Nanobody substitutions against a Thermoprotei nucleotidyltransferase domain-containing protein

Target, a nucleotidyltransferase domain-containing protein from Thermoprotei: MKLGEEGLGIIEERIRKREEYLERAHGFAECVLRKLSNSTIIVYGSVARGDYNEWSDVDVLVITAEKIPPKPVDRLEILHECVKNNPLIEPVVITYQEFIKLLIKKNPLVIEAIEKGVFLVDKLSVLKLELESLEHA

Starting nanobody, numbered sequentially along its chain: EVQLVESGGGVVQPGGSLRLSCAASGFTFSILVMYWYRQAAGIERELIASILSGGSAFYVDSVKGRFTISRDNSENTMYLQMNSLRAEDTGLYYCAAQSFGPSGRSFYWGQGTLVTVSS

Predicted starting complex, target first:
Amino acid sequence: MKLGEEGLGIIEERIRKREEYLERAHGFAECVLRKLSNSTIIVYGSVARGDYNEWSDVDVLVITAEKIPPKPVDRLEILHECVKNNPLIEPVVITYQEFIKLLIKKNPLVIEAIEKGVFLVDKLSVLKLELESLEHA
Amino acid sequence: EVQLVESGGGVVQPGGSLRLSCAASGFTFSILVMYWYRQAAGIERELIASILSGGSAFYVDSVKGRFTISRDNSENTMYLQMNSLRAEDTGLYYCAAQSFGPSGRSFYWGQGTLVTVSS
């Protein structure tokens, strides 16, 4: 079946919408780096997979080598300003050590993020770990 | 076949400039993010800059203010303008790209171009 002009317009609109989500995630990431500078920041979930819709949140994993509180709610408070200015962003903030433990346990969120995520910033060289994982799989 | 081909590496004096290019070909889908990585002898490959399809960029601190990443989406080409080069900038520079493929995200690497900064 050939795509008509309306079909091409829908595809172009979806591409433009994904770019908008990624640009919003970029703005969030810049704010995060001002507070937690030694971090890797990955967009995962529907935006990364390409199955988002106009109501989707933008899921963002922040892996940091900076010291952060143990409770998730206190971690998100560090990023309150960043979330306020980018309300569609759904952040998850973990330490590098927590990330490694979750990766070893094959936690679904972490596995999805490294295999299908869009890496905005990779200061912790997490992508090197993905490459090593692919070699052993 | 998807390919990323770097060019523009060479030998340059400290304080000099080089412009690297990365030509992307064979991509059926949009290239979401393009990256420059570098690898010095005895050191792990490290991210130095990235750029989204919309033009927004990230830089690591060691190159911020000296390097400029840019891309031309119509030519599927990314550039790295490197100014005020230092001896510690010597290394193999890799282009990388992230695209949406048949199974979702796919990540691709070039083979690298060598930059040597020496007296």

All structures and binding effects described here are computed predictions, and none has been measured in a laboratory.

Trial 1. F100→P and S106→R alter CDR3, where F100 rests against target R18, R49 and G50, and S106 has no lasting contact. The predicted verdict is greatly reduced binding, so the starting design remains the current lead. The variant has no reliable placement on the target. Losing the aromatic ring may be costly in this background, but the substitutions cannot be judged separately.

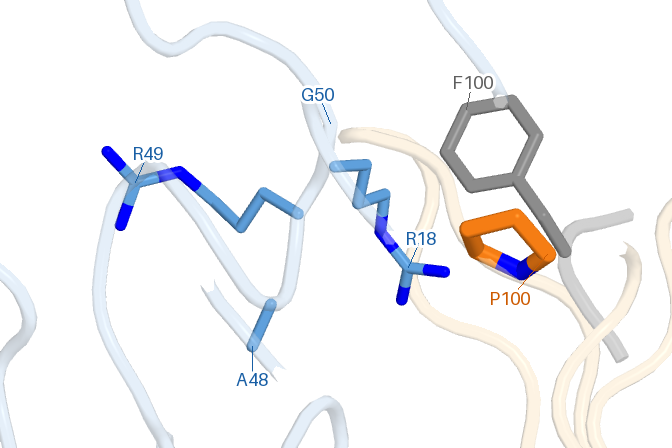
F100→P near target R18, A48, R49 and G50, with the old side chain gray, the new one orange and target residues blue. Each close-up shows one of several predicted models, with close polar atoms joined by dashes; a bond that most other predictions lack is treated as absent in the text.

Trial 2. F58→Y in CDR2 accompanies A96→I in CDR3. F58 lies against target H26, A29, E30, L33, L120 and V121, while A96 makes no consistent contact. Following these substitutions, the binder is expected to bind more tightly, and it becomes the current lead. Y58 keeps only target V121, but I96 reaches target L131, and binder V33, Y37 and R45 gain contacts with target V118, L127 and E135, respectively. The larger hydrophobic side chain at 96 may fill a gap, though its contribution is not isolated.

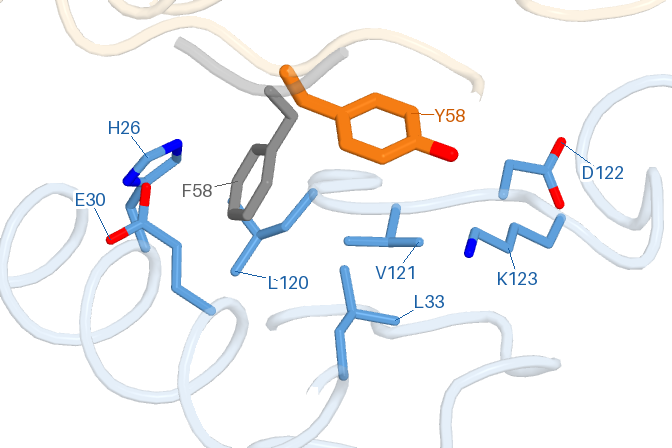
F58→Y near target H26, E30, L33, L120, V121, D122 and K123.

Trial 3. L32→T in CDR1 joins G54→S, S56→H and Y58→D in CDR2. L32 contacts target R18 and L22, G54 grazes target E23, S56 hydrogen-bonds to that glutamate and meets target H26, and Y58 touches target V121. Here's what the set does: it sharply lowers predicted affinity. No dependable complex emerges. Aspartate may be a poor partner for the hydrophobic valine and the acidic target D122 beside it.

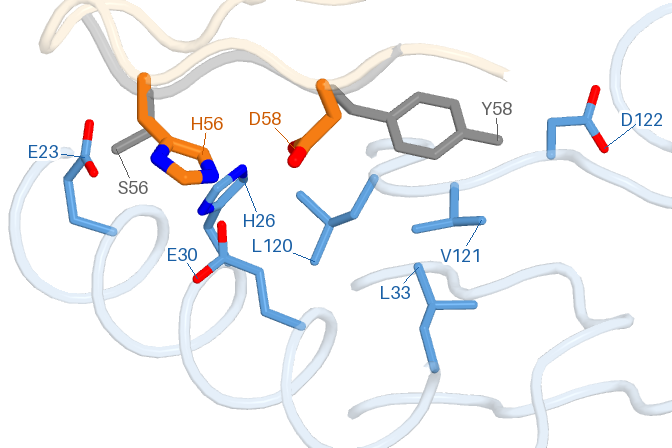
Y58→D and S56→H, overlaid on the earlier pose, with target E23, H26, E30, V121 and D122.

Trial 4. Y35→L in CDR1 is paired with S56→I in CDR2. Y35 lies against target F119 and hydrogen-bonds to its backbone, while S56 engages target E23 and H26. The binder with this pair is predicted to underperform the current lead by a wide margin. Its placement is uncertain. Neither new side chain can form a hydrogen bond, which plausibly contributes.

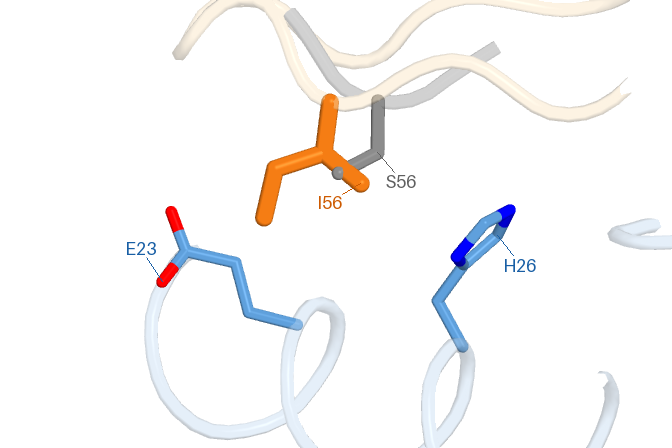
S56→I beside target E23 and H26.

Trial 5. L52→N, A57→Y and Y58→M change CDR2, and Q98→S changes CDR3. L52 nestles among target L22, E23, H26 and L120, the A57 backbone bonds to target H26, Y58 touches target V121, and Q98 hydrogen-bonds to the target G117 backbone. The computed verdict is much weaker binding, with no clear docking position. Asparagine probably suits the partly hydrophobic patch poorly, and serine may be too short to replace glutamine.

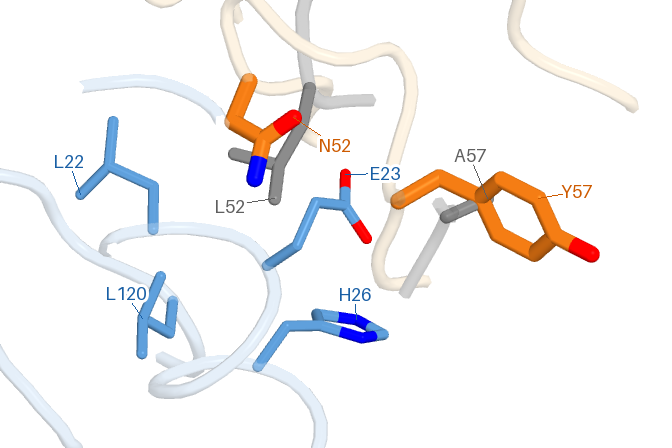
L52→N and A57→Y with target L22, E23, H26 and L120.

Trial 6. L52→F in CDR2 comes with F100→P in CDR3. L52 contacts target L22, E23, H26 and L120, and F100 now meets target R18, A48 and V118. Following this pair, the binder is predicted to hold the target more tightly, and both substitutions carry forward. The pose shifts: F52 covers target E19, L22, H26 and V118, binder G54 and S56 hydrogen-bond to target E19, and P100 has no stable contact. The larger ring at 52 may reseat the binder so that proline, also present in trial 1, is accommodated.

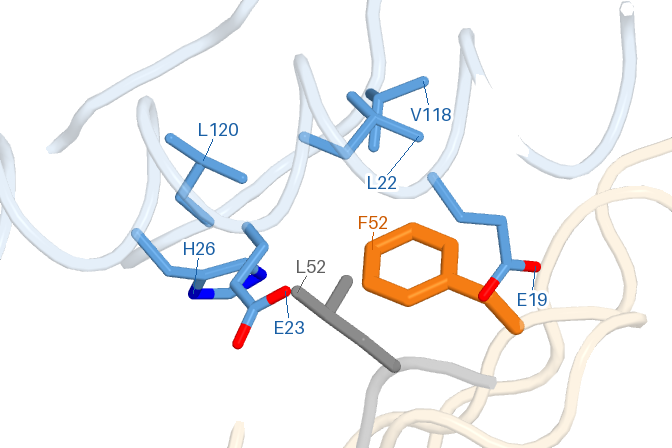
L52→F among target E19, L22, E23, H26, V118 and L120.

Trial 7. G55→L alters a CDR2 residue that skims target E19, and F107→N replaces a CDR3 ring lying against target E115, F119, L127 and E130. Here's what the pair does to modelled affinity: it lowers it. L55 adds no contact. N107 bonds to the target E115 backbone and still touches target L127, but loses the ring's other partners. A polar bond probably cannot repay the lost aromatic packing.

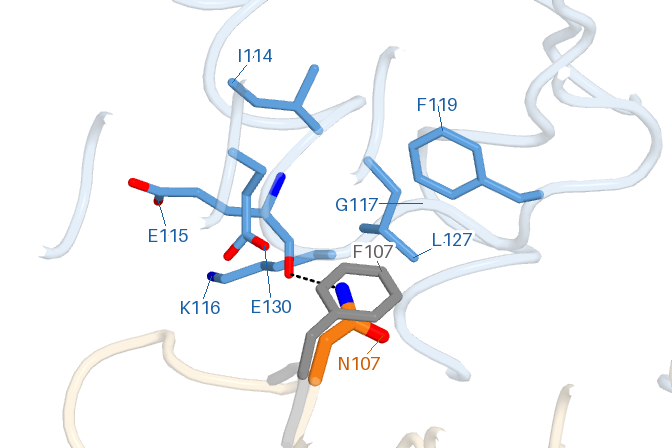
F107→N near target E115, F119, L127 and E130.

Trial 8. S53→R and S56→N replace CDR2 serines that hydrogen-bond to target E19, S53 through its backbone. The binder with these substitutions roughly matches the current lead in predicted binding, and neither is kept. R53 retains the backbone bond, touches target I15 and forms a salt bridge with target E12, while N56 only brushes target E23. Gains and losses may cancel.

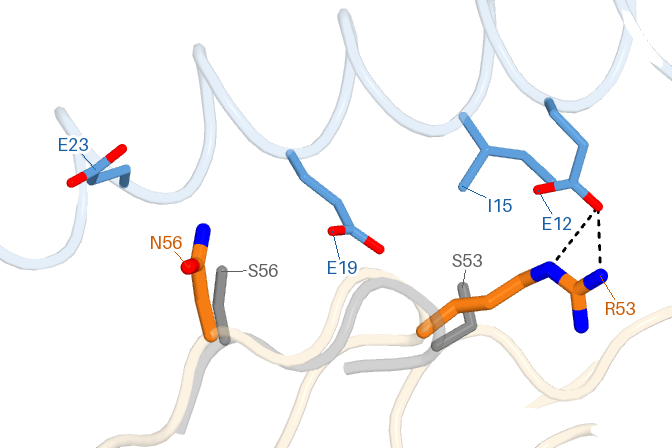
S53→R and S56→N with target E12, I15, E19 and E23.

Trial 9. F52→S, S53→N, S56→R and Y58→F all fall in CDR2. F52 covers target E19, L22, H26 and V118, both serines bond to target E19, and Y58 leans on target H26. The predicted verdict is far weaker binding. S52 hydrogen-bonds to target E19, N53 makes only glancing contacts, R56 pairs with target E30, and F58 stays on target H26. The new polar contacts seem a poor exchange for hydrophobic bulk at 52.

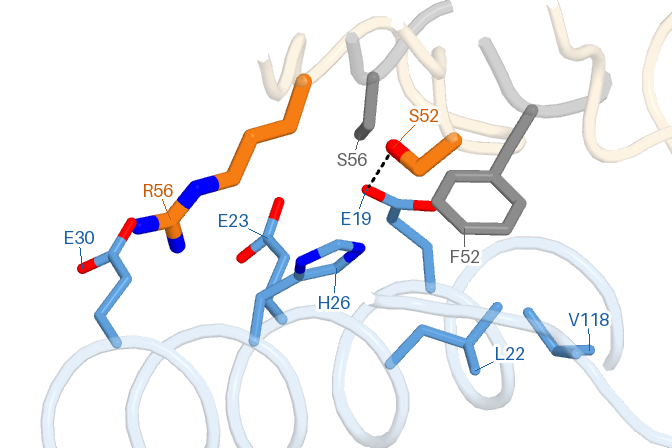
F52→S and S56→R with target E19, L22, E23, H26, E30 and V118.

Trial 10. G54→L and Y58→K change CDR2, where the G54 backbone bonds to target E19 and Y58 rests on target H26. Following these substitutions, the binder is expected to bind much less tightly. It docks differently, with L54 against target H26, E30 and L120, and K58 bonding to target D122 and S125. These contacts presumably come at the expense of a better overall fit.

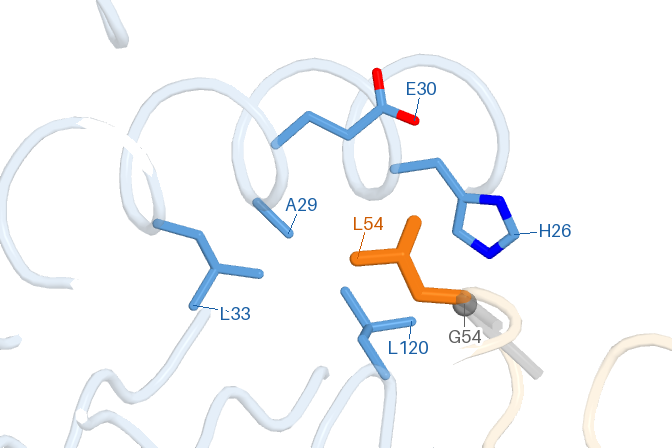
G54→L, with the old binder overlaid on the new pose, near target H26, A29, E30, L33 and L120.

Trial 11. L32→M alters a CDR1 residue that now only grazes target R18, and F107→P replaces the CDR3 ring on target E115, F119, L127 and E130. Here's what they do: they lower computed affinity steeply. M32 finds no regular partner, P107 keeps only target L127, and binder R105 loses target L134. As in trial 7, the missing ring is a likely cause, and proline may also distort the loop.

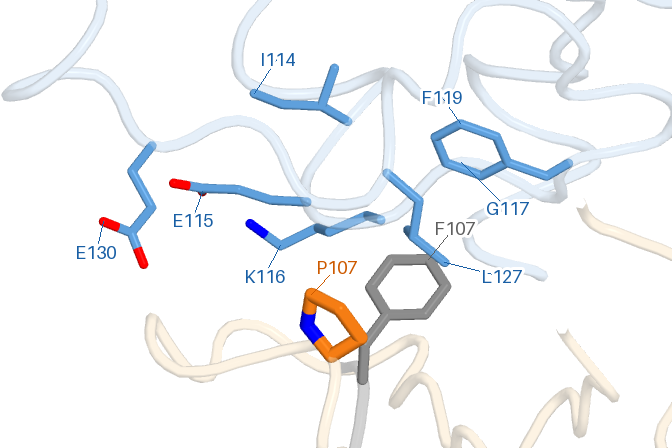
F107→P near target E115, F119, L127 and E130.

Trial 12. Y35→R, S50→F, Y58→K and S106→F span all three CDRs. Y35 holds target F119, S50 skims target H26, Y58 leans on that histidine, and S106 bonds to the target E115 backbone. The binder with this set is predicted to fall far short of the current lead, and its position is unresolved. Loss of the Y35 contacts or crowding at 50 could be responsible.

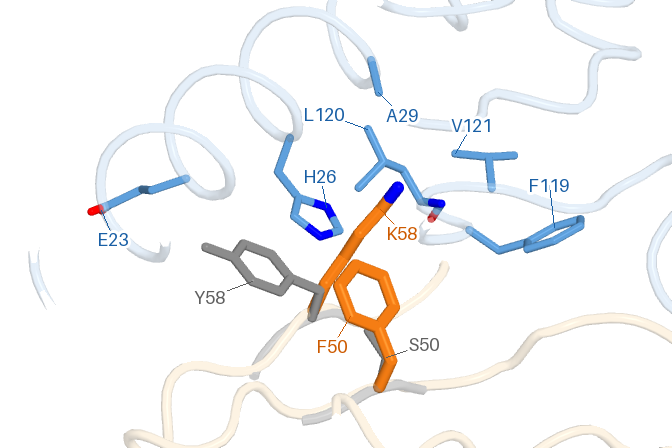
Y58→K and S50→F, overlaid on the earlier pose, with target E23, H26, A29, F119, L120 and V121.

Trial 13. Y35→L in CDR1 accompanies G104→Y in CDR3. Y35 engages target F119 through packing and a hydrogen bond, and the G104 backbone bonds to target K116. The modelled verdict is greatly reduced binding, without a trustworthy complex. Every variant lacking Y35 so far fares badly, which suggests that its ring and hydroxyl matter, although each carries other substitutions.

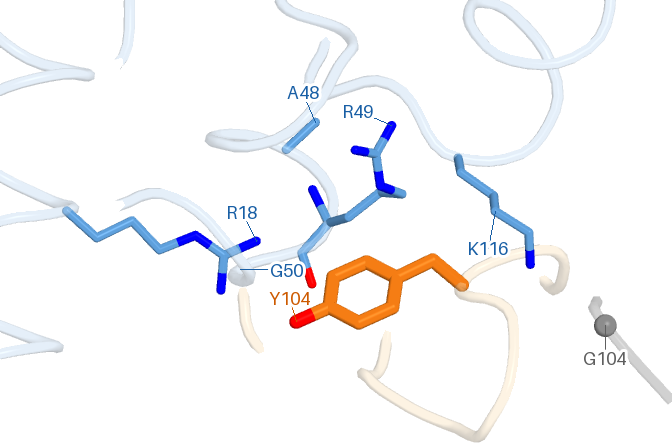
G104→Y, overlaid on the earlier pose, with target R18, A48, R49, G50 and K116.

Trial 14. F52→L, S53→I and S56→P in CDR2 join Q98→I in CDR3. F52 covers target E19, L22, H26 and V118, the serines bond to target E19, and Q98 bonds to the backbone of target K116 and G117. Following these substitutions, the binder is predicted to bind far less tightly, with no settled orientation. Isoleucine cannot make glutamine's side-chain hydrogen bonds and proline may strain CDR2, so either could contribute.

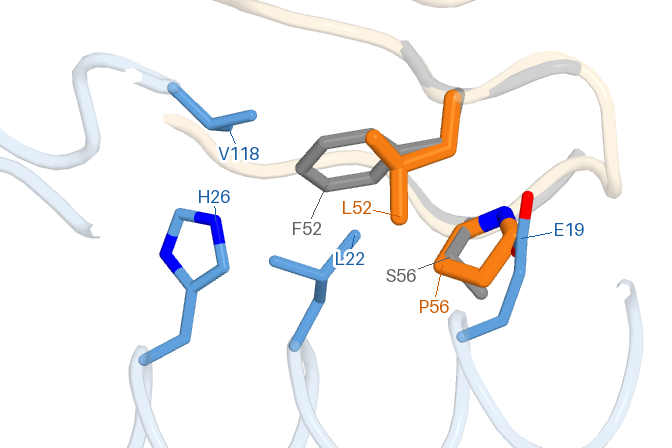
F52→L and S56→P, overlaid on the earlier pose, with target E19, L22, H26 and V118.

Trial 15. S50→N, F52→L and S53→L in CDR2 join S106→R in CDR3. S50 skims target H26, F52 covers target E19, L22, H26 and V118, the S53 backbone bonds to target E19, and S106 bonds to the target E115 backbone. Here's what the set does: it raises predicted affinity, making this the current lead. N50 hydrogen-bonds to the backbone of target F119 and L120. L52 contacts target L22, H26 and L120, and L53 meets target E19 and L22. R106 lies along target K116 and bonds backbone to backbone with target E115. Asparagine's longer reach and the paired leucines may together improve the fit across strand and helix.

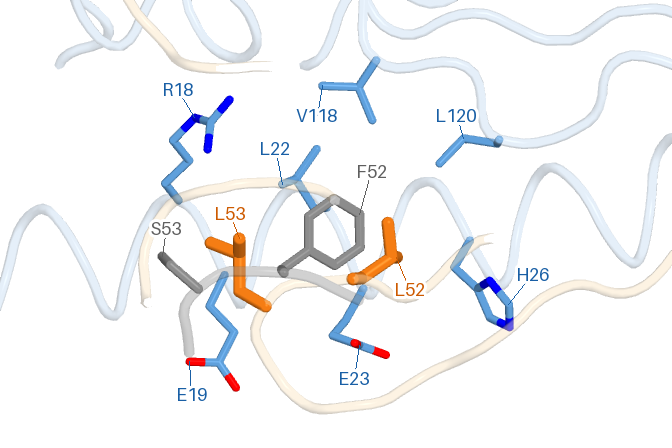
F52→L and S53→L with target R18, E19, L22, E23, H26, V118 and L120.

The best design overall comes from trial 15 and is predicted to bind far better than the start. It carries S50→N, S53→L, F58→Y, A96→I, F100→P and S106→R, with leucine restored at 52.

Final sequence: EVQLVESGGGVVQPGGSLRLSCAASGFTFSILVMYWYRQAAGIERELIANILLGGSAYYVDSVKGRFTISRDNSENTMYLQMNSLRAEDTGLYYCIAQSPGPSGRRFYWGQGTLVTVSS

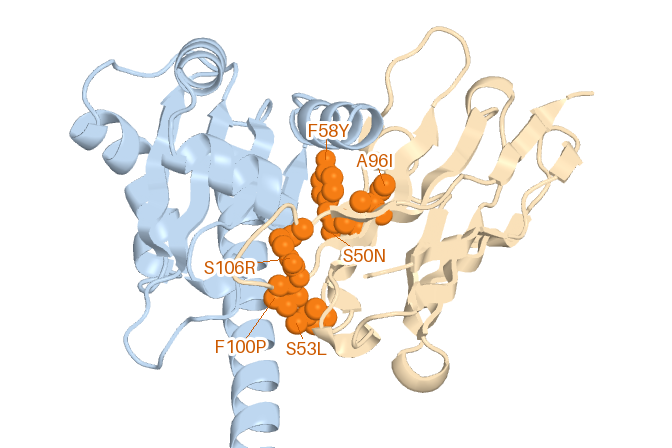
The final complex, with the target pale blue, the binder pale orange and side chains that differ from the start as orange spheres.

The predictions favor a binder that hydrogen-bonds to the target backbone from K116 to L120, using tyrosine at 35, asparagine at 50 and glutamine at 98. Around those bonds they favor hydrophobic packing: leucine or phenylalanine at 52 and leucine at 53 on the target helix around L22, tyrosine at 58 by target V121, isoleucine at 96 on target L131, and phenylalanine at 107 against target F119 and L127. Binder E44, R45 and R105 add salt bridges to target K128, E135 and E130, respectively.

The predictions disfavor variants that replace binder Y35, Q98 or F107, put a small polar residue at 52, or place a charge at 58. These preferences are inferred from combined substitutions, and context matters: F100→P and S106→R fare badly together in the starting design, yet both appear in the best one.